The starting design is a 93-residue minibinder that lays its first strand and first helix against a RidA family protein from Actinomycetes.

Target sequence: MKVTKVAGNCKQSTCPAVYVDDAGSLVVQGAAVRNADGLQLGEGEQAVQISVELVREALRALDR

Starting binder: SLPTRRVILRVVDDPSDPNAVTNEDELREALELLARLGIYFARSANRQGYRATIVIIFVTPIDDEAIRDRMAAEAERRARALGLDATFDIRRQ

Predicted starting complex, target first:
Amino acid sequence: MKVTKVAGNCKQSTCPAVYVDDAGSLVVQGAAVRNADGLQLGEGEQAVQISVELVREALRALDR
Amino acid sequence: SLPTRRVILRVVDDPSDPNAVTNEDELREALELLARLGIYFARSANRQGYRATIVIIFVTPIDDEAIRDRMAAEAERRARALGLDATFDIRRQ
């Protein structure tokens, strides 16, 4: 799977980011969230923490 | 019918961030952006043979529970009108 970054708003190579893969799917990179806030994850599920600004940046790129 | 997949995003405002959501109008705008992003995730899931359920957990410094509850209900109604199966859980930081 190859990905192209469409949003990322920090200076480090491992910062939160949004990518589009070669099938046109979105991939979100960010800090993993476990049982915080009473969140219950099913087997194979992962919750990812992102910021509102990352979402704004991603939508600007996807809407162009 | 297609098997279901949850897409879970936890969105956190940093209160030290000058762009943090601090009022009802900004919250409404942020929730609209998240619903639009949810549509891209739902389309991606459909291309892979799944139906996506989008779960947004939004952590905000807004204290007023009535505002948070009203905005969540409004966001879910608007998402449903766009054909998006989404849940918005807006929590105080």

The strand pairs with the target's backbone at Val48 and Ile50, while the helix covers a hydrophobic patch formed by target Leu26, Val28, Val55 and Leu59. Every structure and binding outcome here comes from computation, not measurement. Each variant changes the template, meaning the best binder so far, and is compared with it.

## Variant 1: Leu37Phe

What does Leu37Phe do in the binder's first helix?

Prediction: The modelled interaction gets much stronger, and this becomes the template. Leucine touches target Val55 and Leu59; phenylalanine keeps both and also reaches Val18 and Val28. The larger ring probably fills the hydrophobic space between the target's helix and strands more completely.

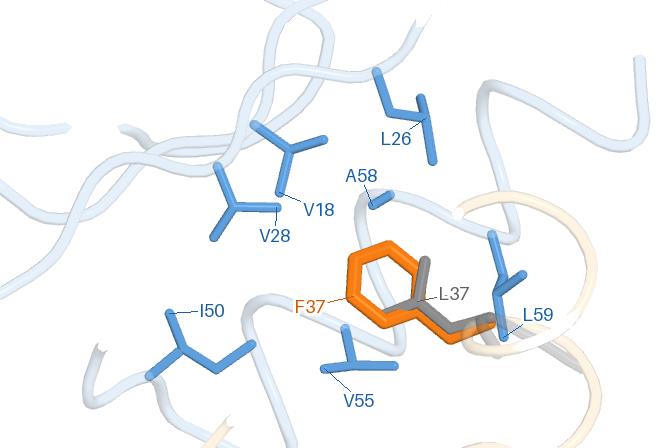
Leu37Phe is shown with the old side chain gray, the new one orange, and target residues, including Val18, Val28, Val55 and Leu59, blue. Only one of the repeated predictions is pictured each time, with dashes for its possible hydrogen bonds; the discussion ignores those that don't recur across predictions.

## Variant 2: Ser44Leu and Arg91Tyr

What if Ser44Leu in that helix joins Arg91Tyr in the third strand?

Prediction: This is expected to be a much weaker binder. Leu44 still touches target Ser25 but lacks serine's hydrogen bond to the Leu26 backbone. Tyr91 gives up arginine's bond to the backbone of target Asp37. Either loss could matter.

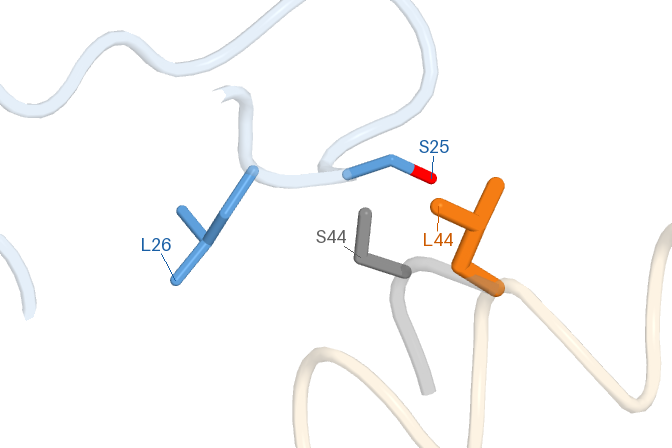
Ser44Leu appears beside target Ser25 and Leu26.

## Variant 3: Leu33Ala and Met71Val

How do the helix changes Leu33Ala and Met71Val fare?

Prediction: The variant is predicted to bind more weakly. Leu33 rests against target Val55, Arg56 and Leu59, whereas alanine only grazes that surface. Binder position 71 has no lasting target contact either way, so lost packing at 33 is the likelier cause, though it is not isolated.

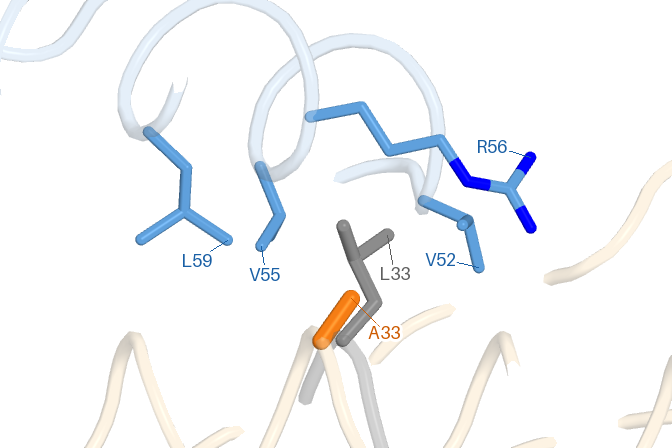
Leu33Ala faces target Val55, Arg56 and Leu59.

## Variant 4: Arg92Pro

Does Arg92Pro, near the binder's end, matter?

Prediction: The modelled interaction gets weaker. Neither residue holds a contact with the target, so direct contacts offer no explanation. Proline lacks a backbone NH and may disturb the third strand.

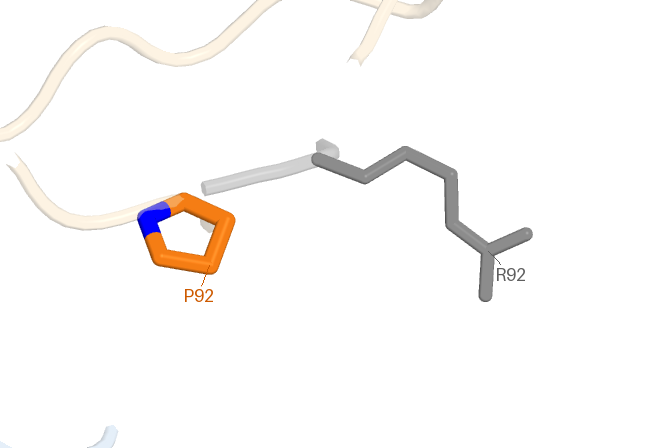
Arg92Pro is shown with the old binder laid onto the new pose and no target residue close enough to draw.

## Variant 5: Leu34Trp and Ser44Tyr

What happens when Leu34Trp and Ser44Tyr add rings to the first helix?

Prediction: A much weaker binder is expected. In the template, Leu34 meets target Val55, and Ser44 meets target Ser25 and Leu26. The variant cannot be placed reliably, so its contacts are unknown; crowding by either ring is one possibility.

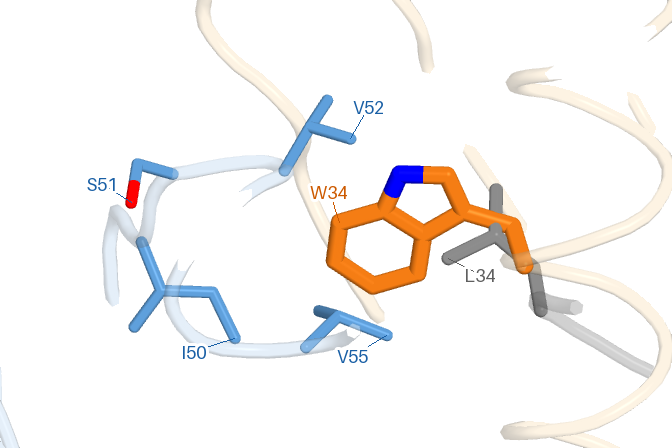
Leu34Trp is drawn with target Ile50, Ser51, Val52 and Val55.

## Variant 6: Asp17His

How does the loop change Asp17His play out?

Prediction: Modelled binding is about the same. Histidine removes a negative charge near target Glu53 and touches that residue. The repulsion may cost little to begin with, since water can screen charges on a loop.

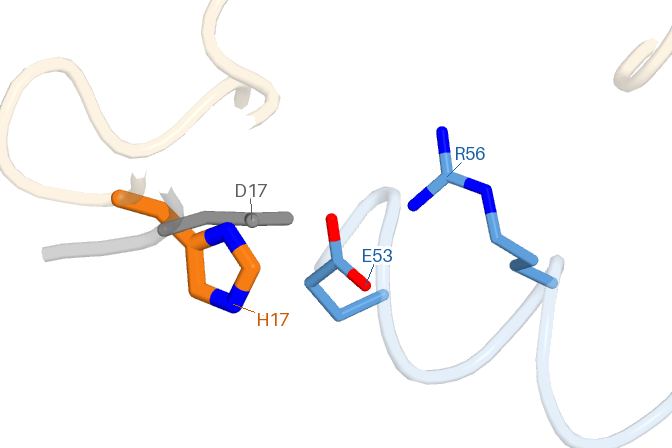
Asp17His lies near target Glu53 and Arg56.

## Variant 7: Arg47Asn

What follows from Arg47Asn, late in the first helix?

Prediction: It is predicted to bind more weakly. Arginine's hydrogen bond to the backbone of target Gly24 disappears, and asparagine finds no lasting partner. Binder Arg10 and Ser44 also lose bonds to the target backbone, so the cost may arise beyond position 47.

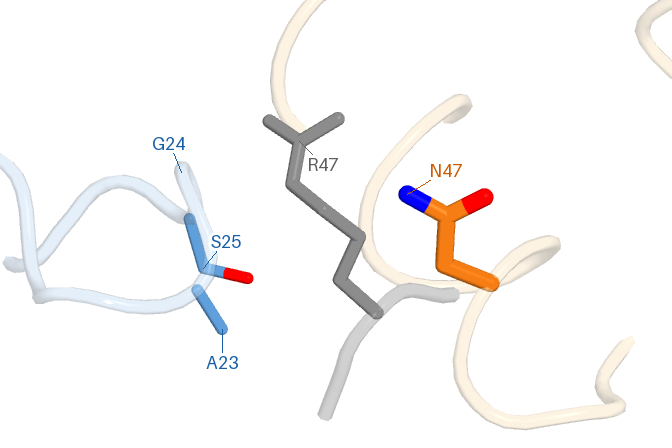
Arg47Asn is shown by target Ala23, Gly24 and Ser25.

## Variant 8: Tyr40Leu and Arg47Lys

Where do Tyr40Leu and Arg47Lys leave the design?

Prediction: Expected binding hardly moves. Tyr40 contacts target Leu59 and Leu62 and hydrogen-bonds to Asp63, while leucine merely brushes this area. Lys47 likewise only skims target Gly24 and its neighbours. The contacts do not explain why these losses are tolerated.

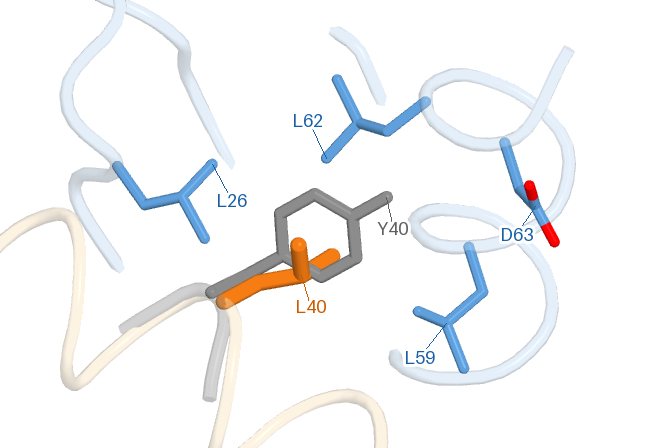
Tyr40Leu appears among target Leu26, Leu59, Leu62 and Asp63.

## Variant 9: Arg36Phe

What comes of trading charge for a ring with Arg36Phe?

Prediction: The modelled interaction gets weaker. Both side chains reach from the helix to target Leu59, but only arginine forms a salt bridge with Asp63. Losing that pairing probably hurts, as may binder Phe37's lost contact with target Val18 and Val28.

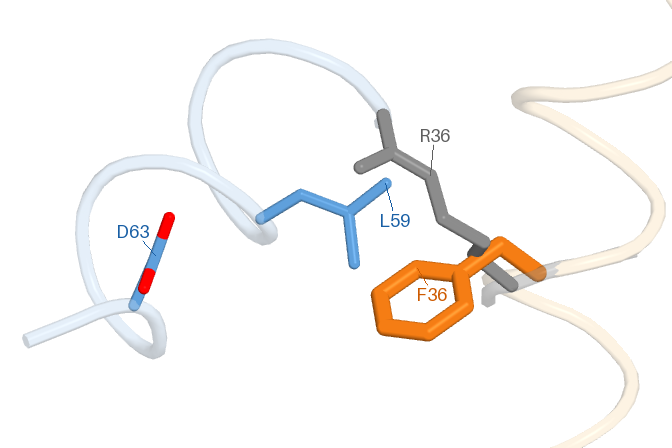
Arg36Phe faces target Leu59 and Asp63.

## Variant 10: Arg47Ser

How does Arg47Ser compare with the template?

Prediction: It is expected to bind about equally well. Serine gives up the bond to target Gly24 and only grazes Ser25. That bond therefore seems dispensable, and its loss alone is unlikely to explain the asparagine result.

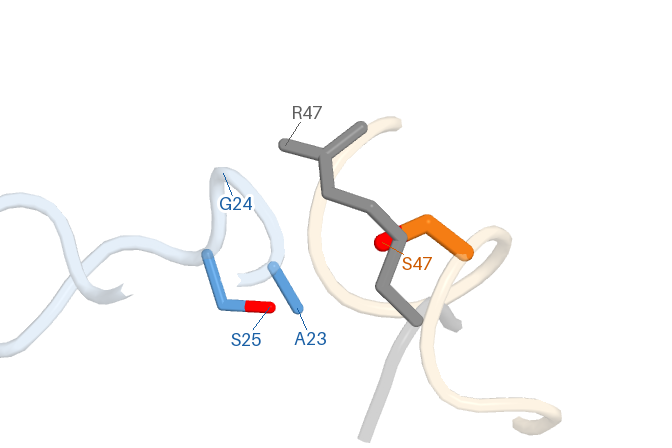
Arg47Ser is drawn with target Ala23, Gly24 and Ser25.

## Variant 11: Ser44Met and Arg47Pro

What about Ser44Met together with Arg47Pro?

Prediction: The modelled interaction holds roughly steady. Met44 lies along target Gly24, Ser25 and Leu26 without serine's hydrogen bond, and Pro47 makes no lasting contact. Flexible methionine may replace lost hydrogen bonding with packing.

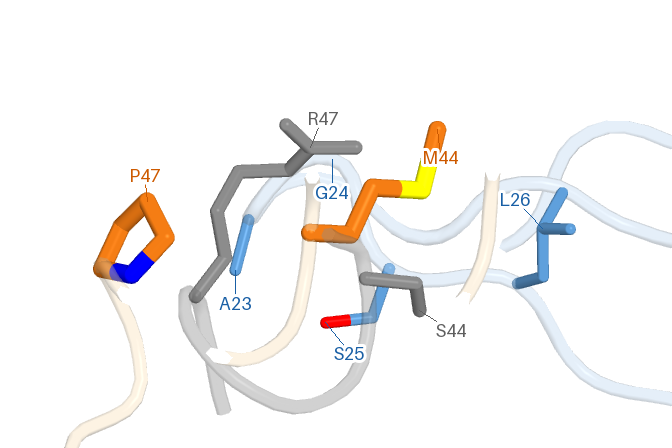
Ser44Met and Arg47Pro appear beside target Gly24, Ser25 and Leu26.

## Variant 12: Phe41Leu and Ile62Tyr

What do Phe41Leu in the first helix and Ile62Tyr in a loop do?

Prediction: The variant is predicted to bind more tightly, and both changes enter the template. Binder position 41 shifts its contact from target Val28 to Leu26, and binder Phe37 now reaches target Ala58. Leucine may fit better beside that ring. Binder position 62 has no lasting target contact before or after, but an indirect contribution remains possible.

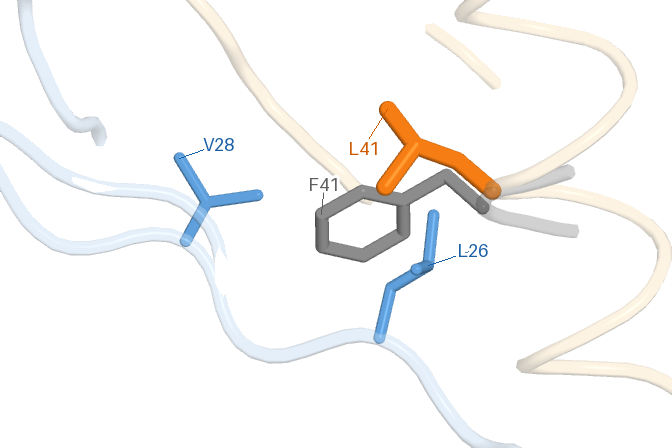
Phe41Leu is shown with target Leu26 and Val28.

## Variant 13: Arg6Ile

How does the first strand respond to Arg6Ile?

Prediction: This is expected to be a weaker binder. Arginine forms a salt bridge with target Glu45 and a hydrogen bond to the Gln40 backbone. Shorter, nonpolar isoleucine can make neither, which probably explains the drop.

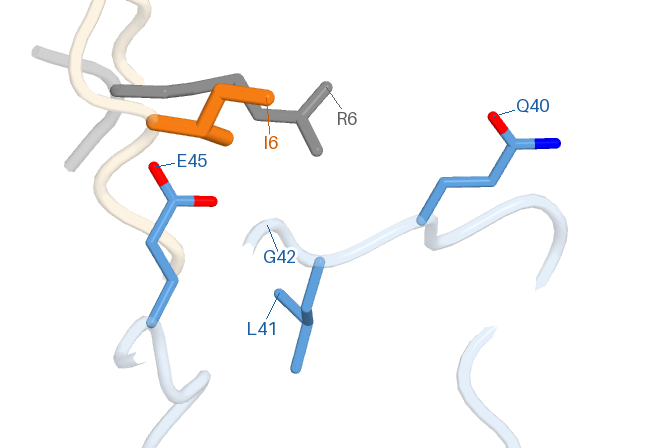
Arg6Ile lies near target Gln40 and Glu45.

## Variant 14: Val11Tyr and Tyr40Met

What results from Val11Tyr in the strand plus Tyr40Met in the helix?

Prediction: The modelled interaction gets much weaker. Template Val11 sits against target Ser51 and Val52, and Tyr40 against target Leu59 and Leu62, but the variant has no dependable placement. Since position 40 tolerates leucine in variant 8, bulk at 11 is the likelier, unproven cause.

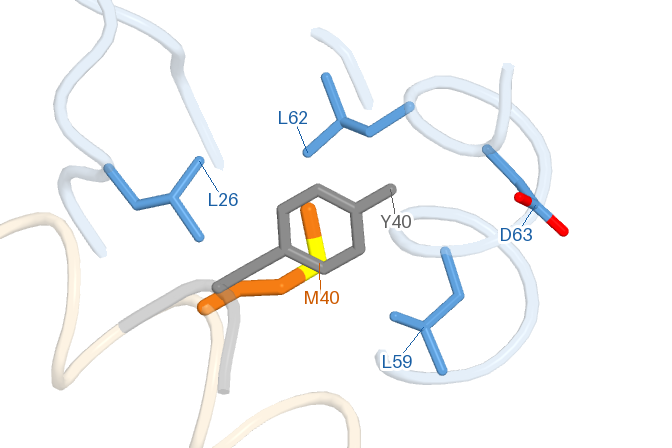
Tyr40Met is drawn with target Leu26, Leu59, Leu62 and Asp63.

## Variant 15: Ile8Leu and Arg10Leu

What if the first strand takes both Ile8Leu and Arg10Leu?

Prediction: Weaker binding is predicted. Leu8 keeps target Ala47 but loses Leu39 and the backbone bond to Val48. Leu10 preserves strand pairing but lacks arginine's hydrogen bond to target Gln49. Altered shape and lost polarity may both contribute.

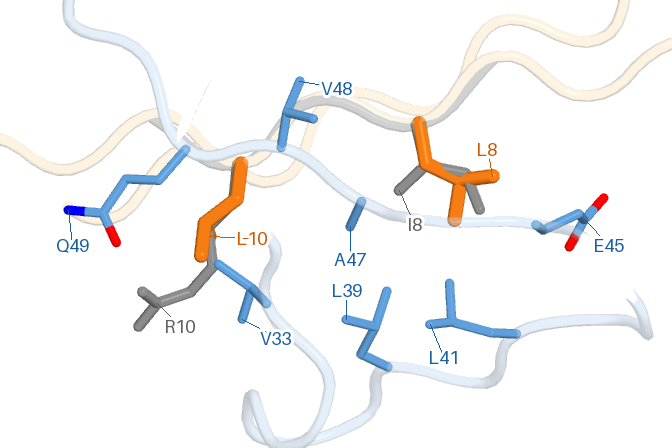
Ile8Leu and Arg10Leu appear with target Val33, Leu39, Ala47, Val48 and Gln49.

## Variant 16: Ile8Val

Does removing one carbon with Ile8Val register?

Prediction: The variant is expected to be a weaker binder. Valine retains the contacts with target Leu39 and Ala47 and the backbone bond to Val48, so no lost partner explains this. It may simply fill the space less fully.

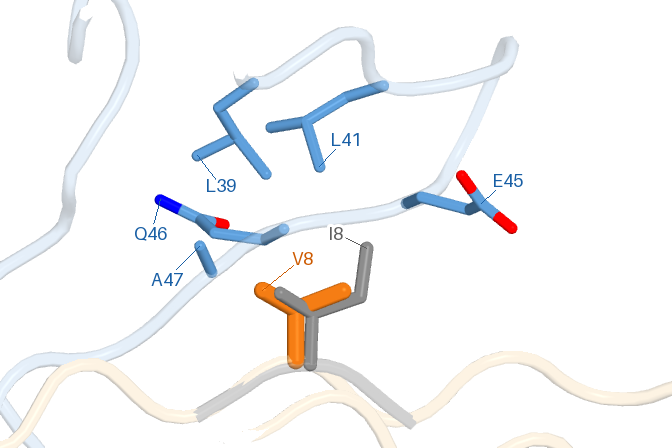
Ile8Val is shown near target Leu39, Leu41 and Ala47.

## Variant 17: Glu26Ser

What is the effect of Glu26Ser, early in the first helix?

Prediction: The modelled interaction gets stronger, and the template takes this change. Neither residue steadily touches the target, so the effect seems indirect. Binder Val12 gains backbone bonds with target Ile50 and Val52, and binder Leu33 regains target Val55, suggesting better seating of strand and helix.

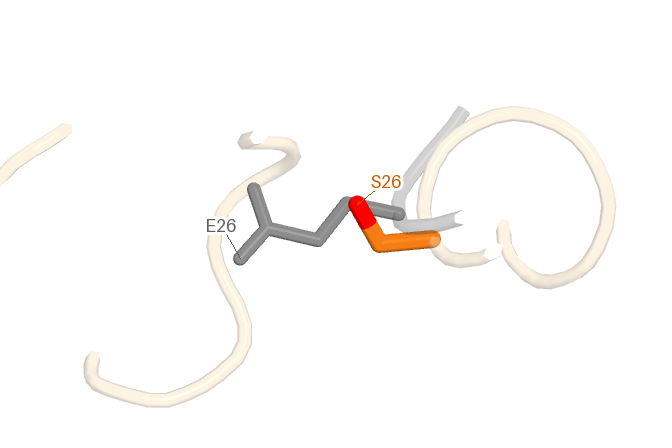
Glu26Ser is shown with no target residue close enough to draw.

## Variant 18: Leu9Gly and Tyr40Glu

How does the pair Leu9Gly and Tyr40Glu fare?

Prediction: It is predicted to bind more weakly. Glu40 still touches target Leu62 but loses Leu59 and tyrosine's hydrogen bonds, and brings negative charge toward Asp63. Gly9 drops light contacts with target Val28 and Ile50 and may loosen the strand. Either change could be responsible.

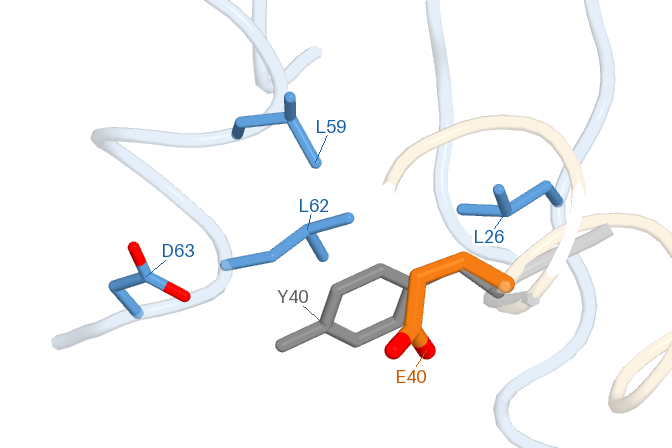
Tyr40Glu appears among target Leu26, Leu59, Leu62 and Asp63.

## Variant 19: Leu33Val

What does Leu33Val do in the first helix?

Prediction: Modelled binding stays about level, and the template keeps leucine. Valine still contacts target Val55, Arg56 and Leu59, while binder Glu29 gains a salt bridge with target Arg56. Unlike alanine, valine seems large enough to cover this surface.

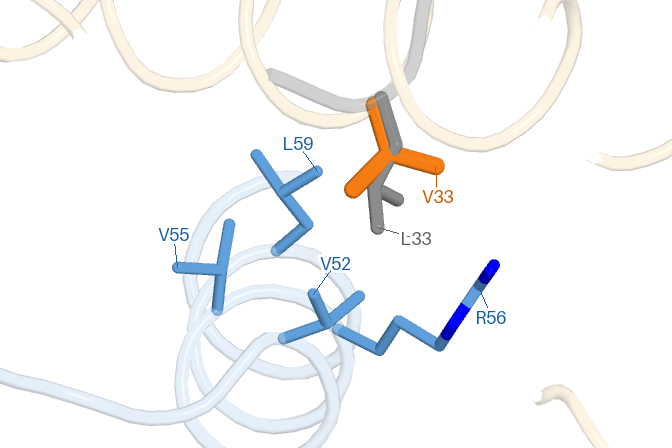
Leu33Val faces target Val55, Arg56 and Leu59.

## What the predictions favor

The best design is variant 17, which carries Glu26Ser, Leu37Phe, Phe41Leu and Ile62Tyr and is predicted to bind much more tightly than the start.

Final binder: SLPTRRVILRVVDDPSDPNAVTNEDSLREALELLARFGIYLARSANRQGYRATIVIIFVTPYDDEAIRDRMAAEAERRARALGLDATFDIRRQ

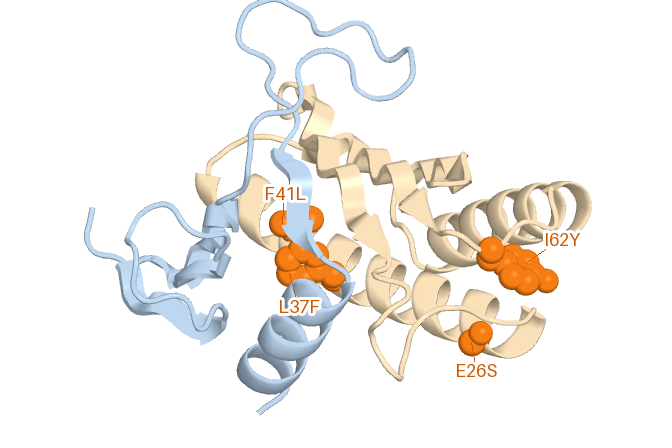
The final complex shows the target in pale blue, the binder in pale orange, and side chains that differ from the start as orange spheres.

Along the binder's first strand, the predictions favor backbone pairing with target Val48, Ile50 and Val52, supported by isoleucine at 8 and an arginine at 6 facing target Glu45. Binder Arg10, Val11 and Arg91 also look worth keeping, although that evidence comes from paired changes.

On the helix, they favor hydrophobic cover for the target's patch: phenylalanine at 37, leucine or valine at 33, and probably leucine at 41. At the rim, arginine at 36 complements target Asp63. Binder positions 40, 44 and 47 accept some replacements, and away from the interface serine is preferred to glutamate at 26.

The predictions argue against nonpolar replacements for binder Arg6 and Arg36, valine at 8, asparagine at 47 and proline at 92. More tentatively, they disfavor large rings at 11, 34 and 44, alanine at 33, glycine at 9 and negative charge at 40.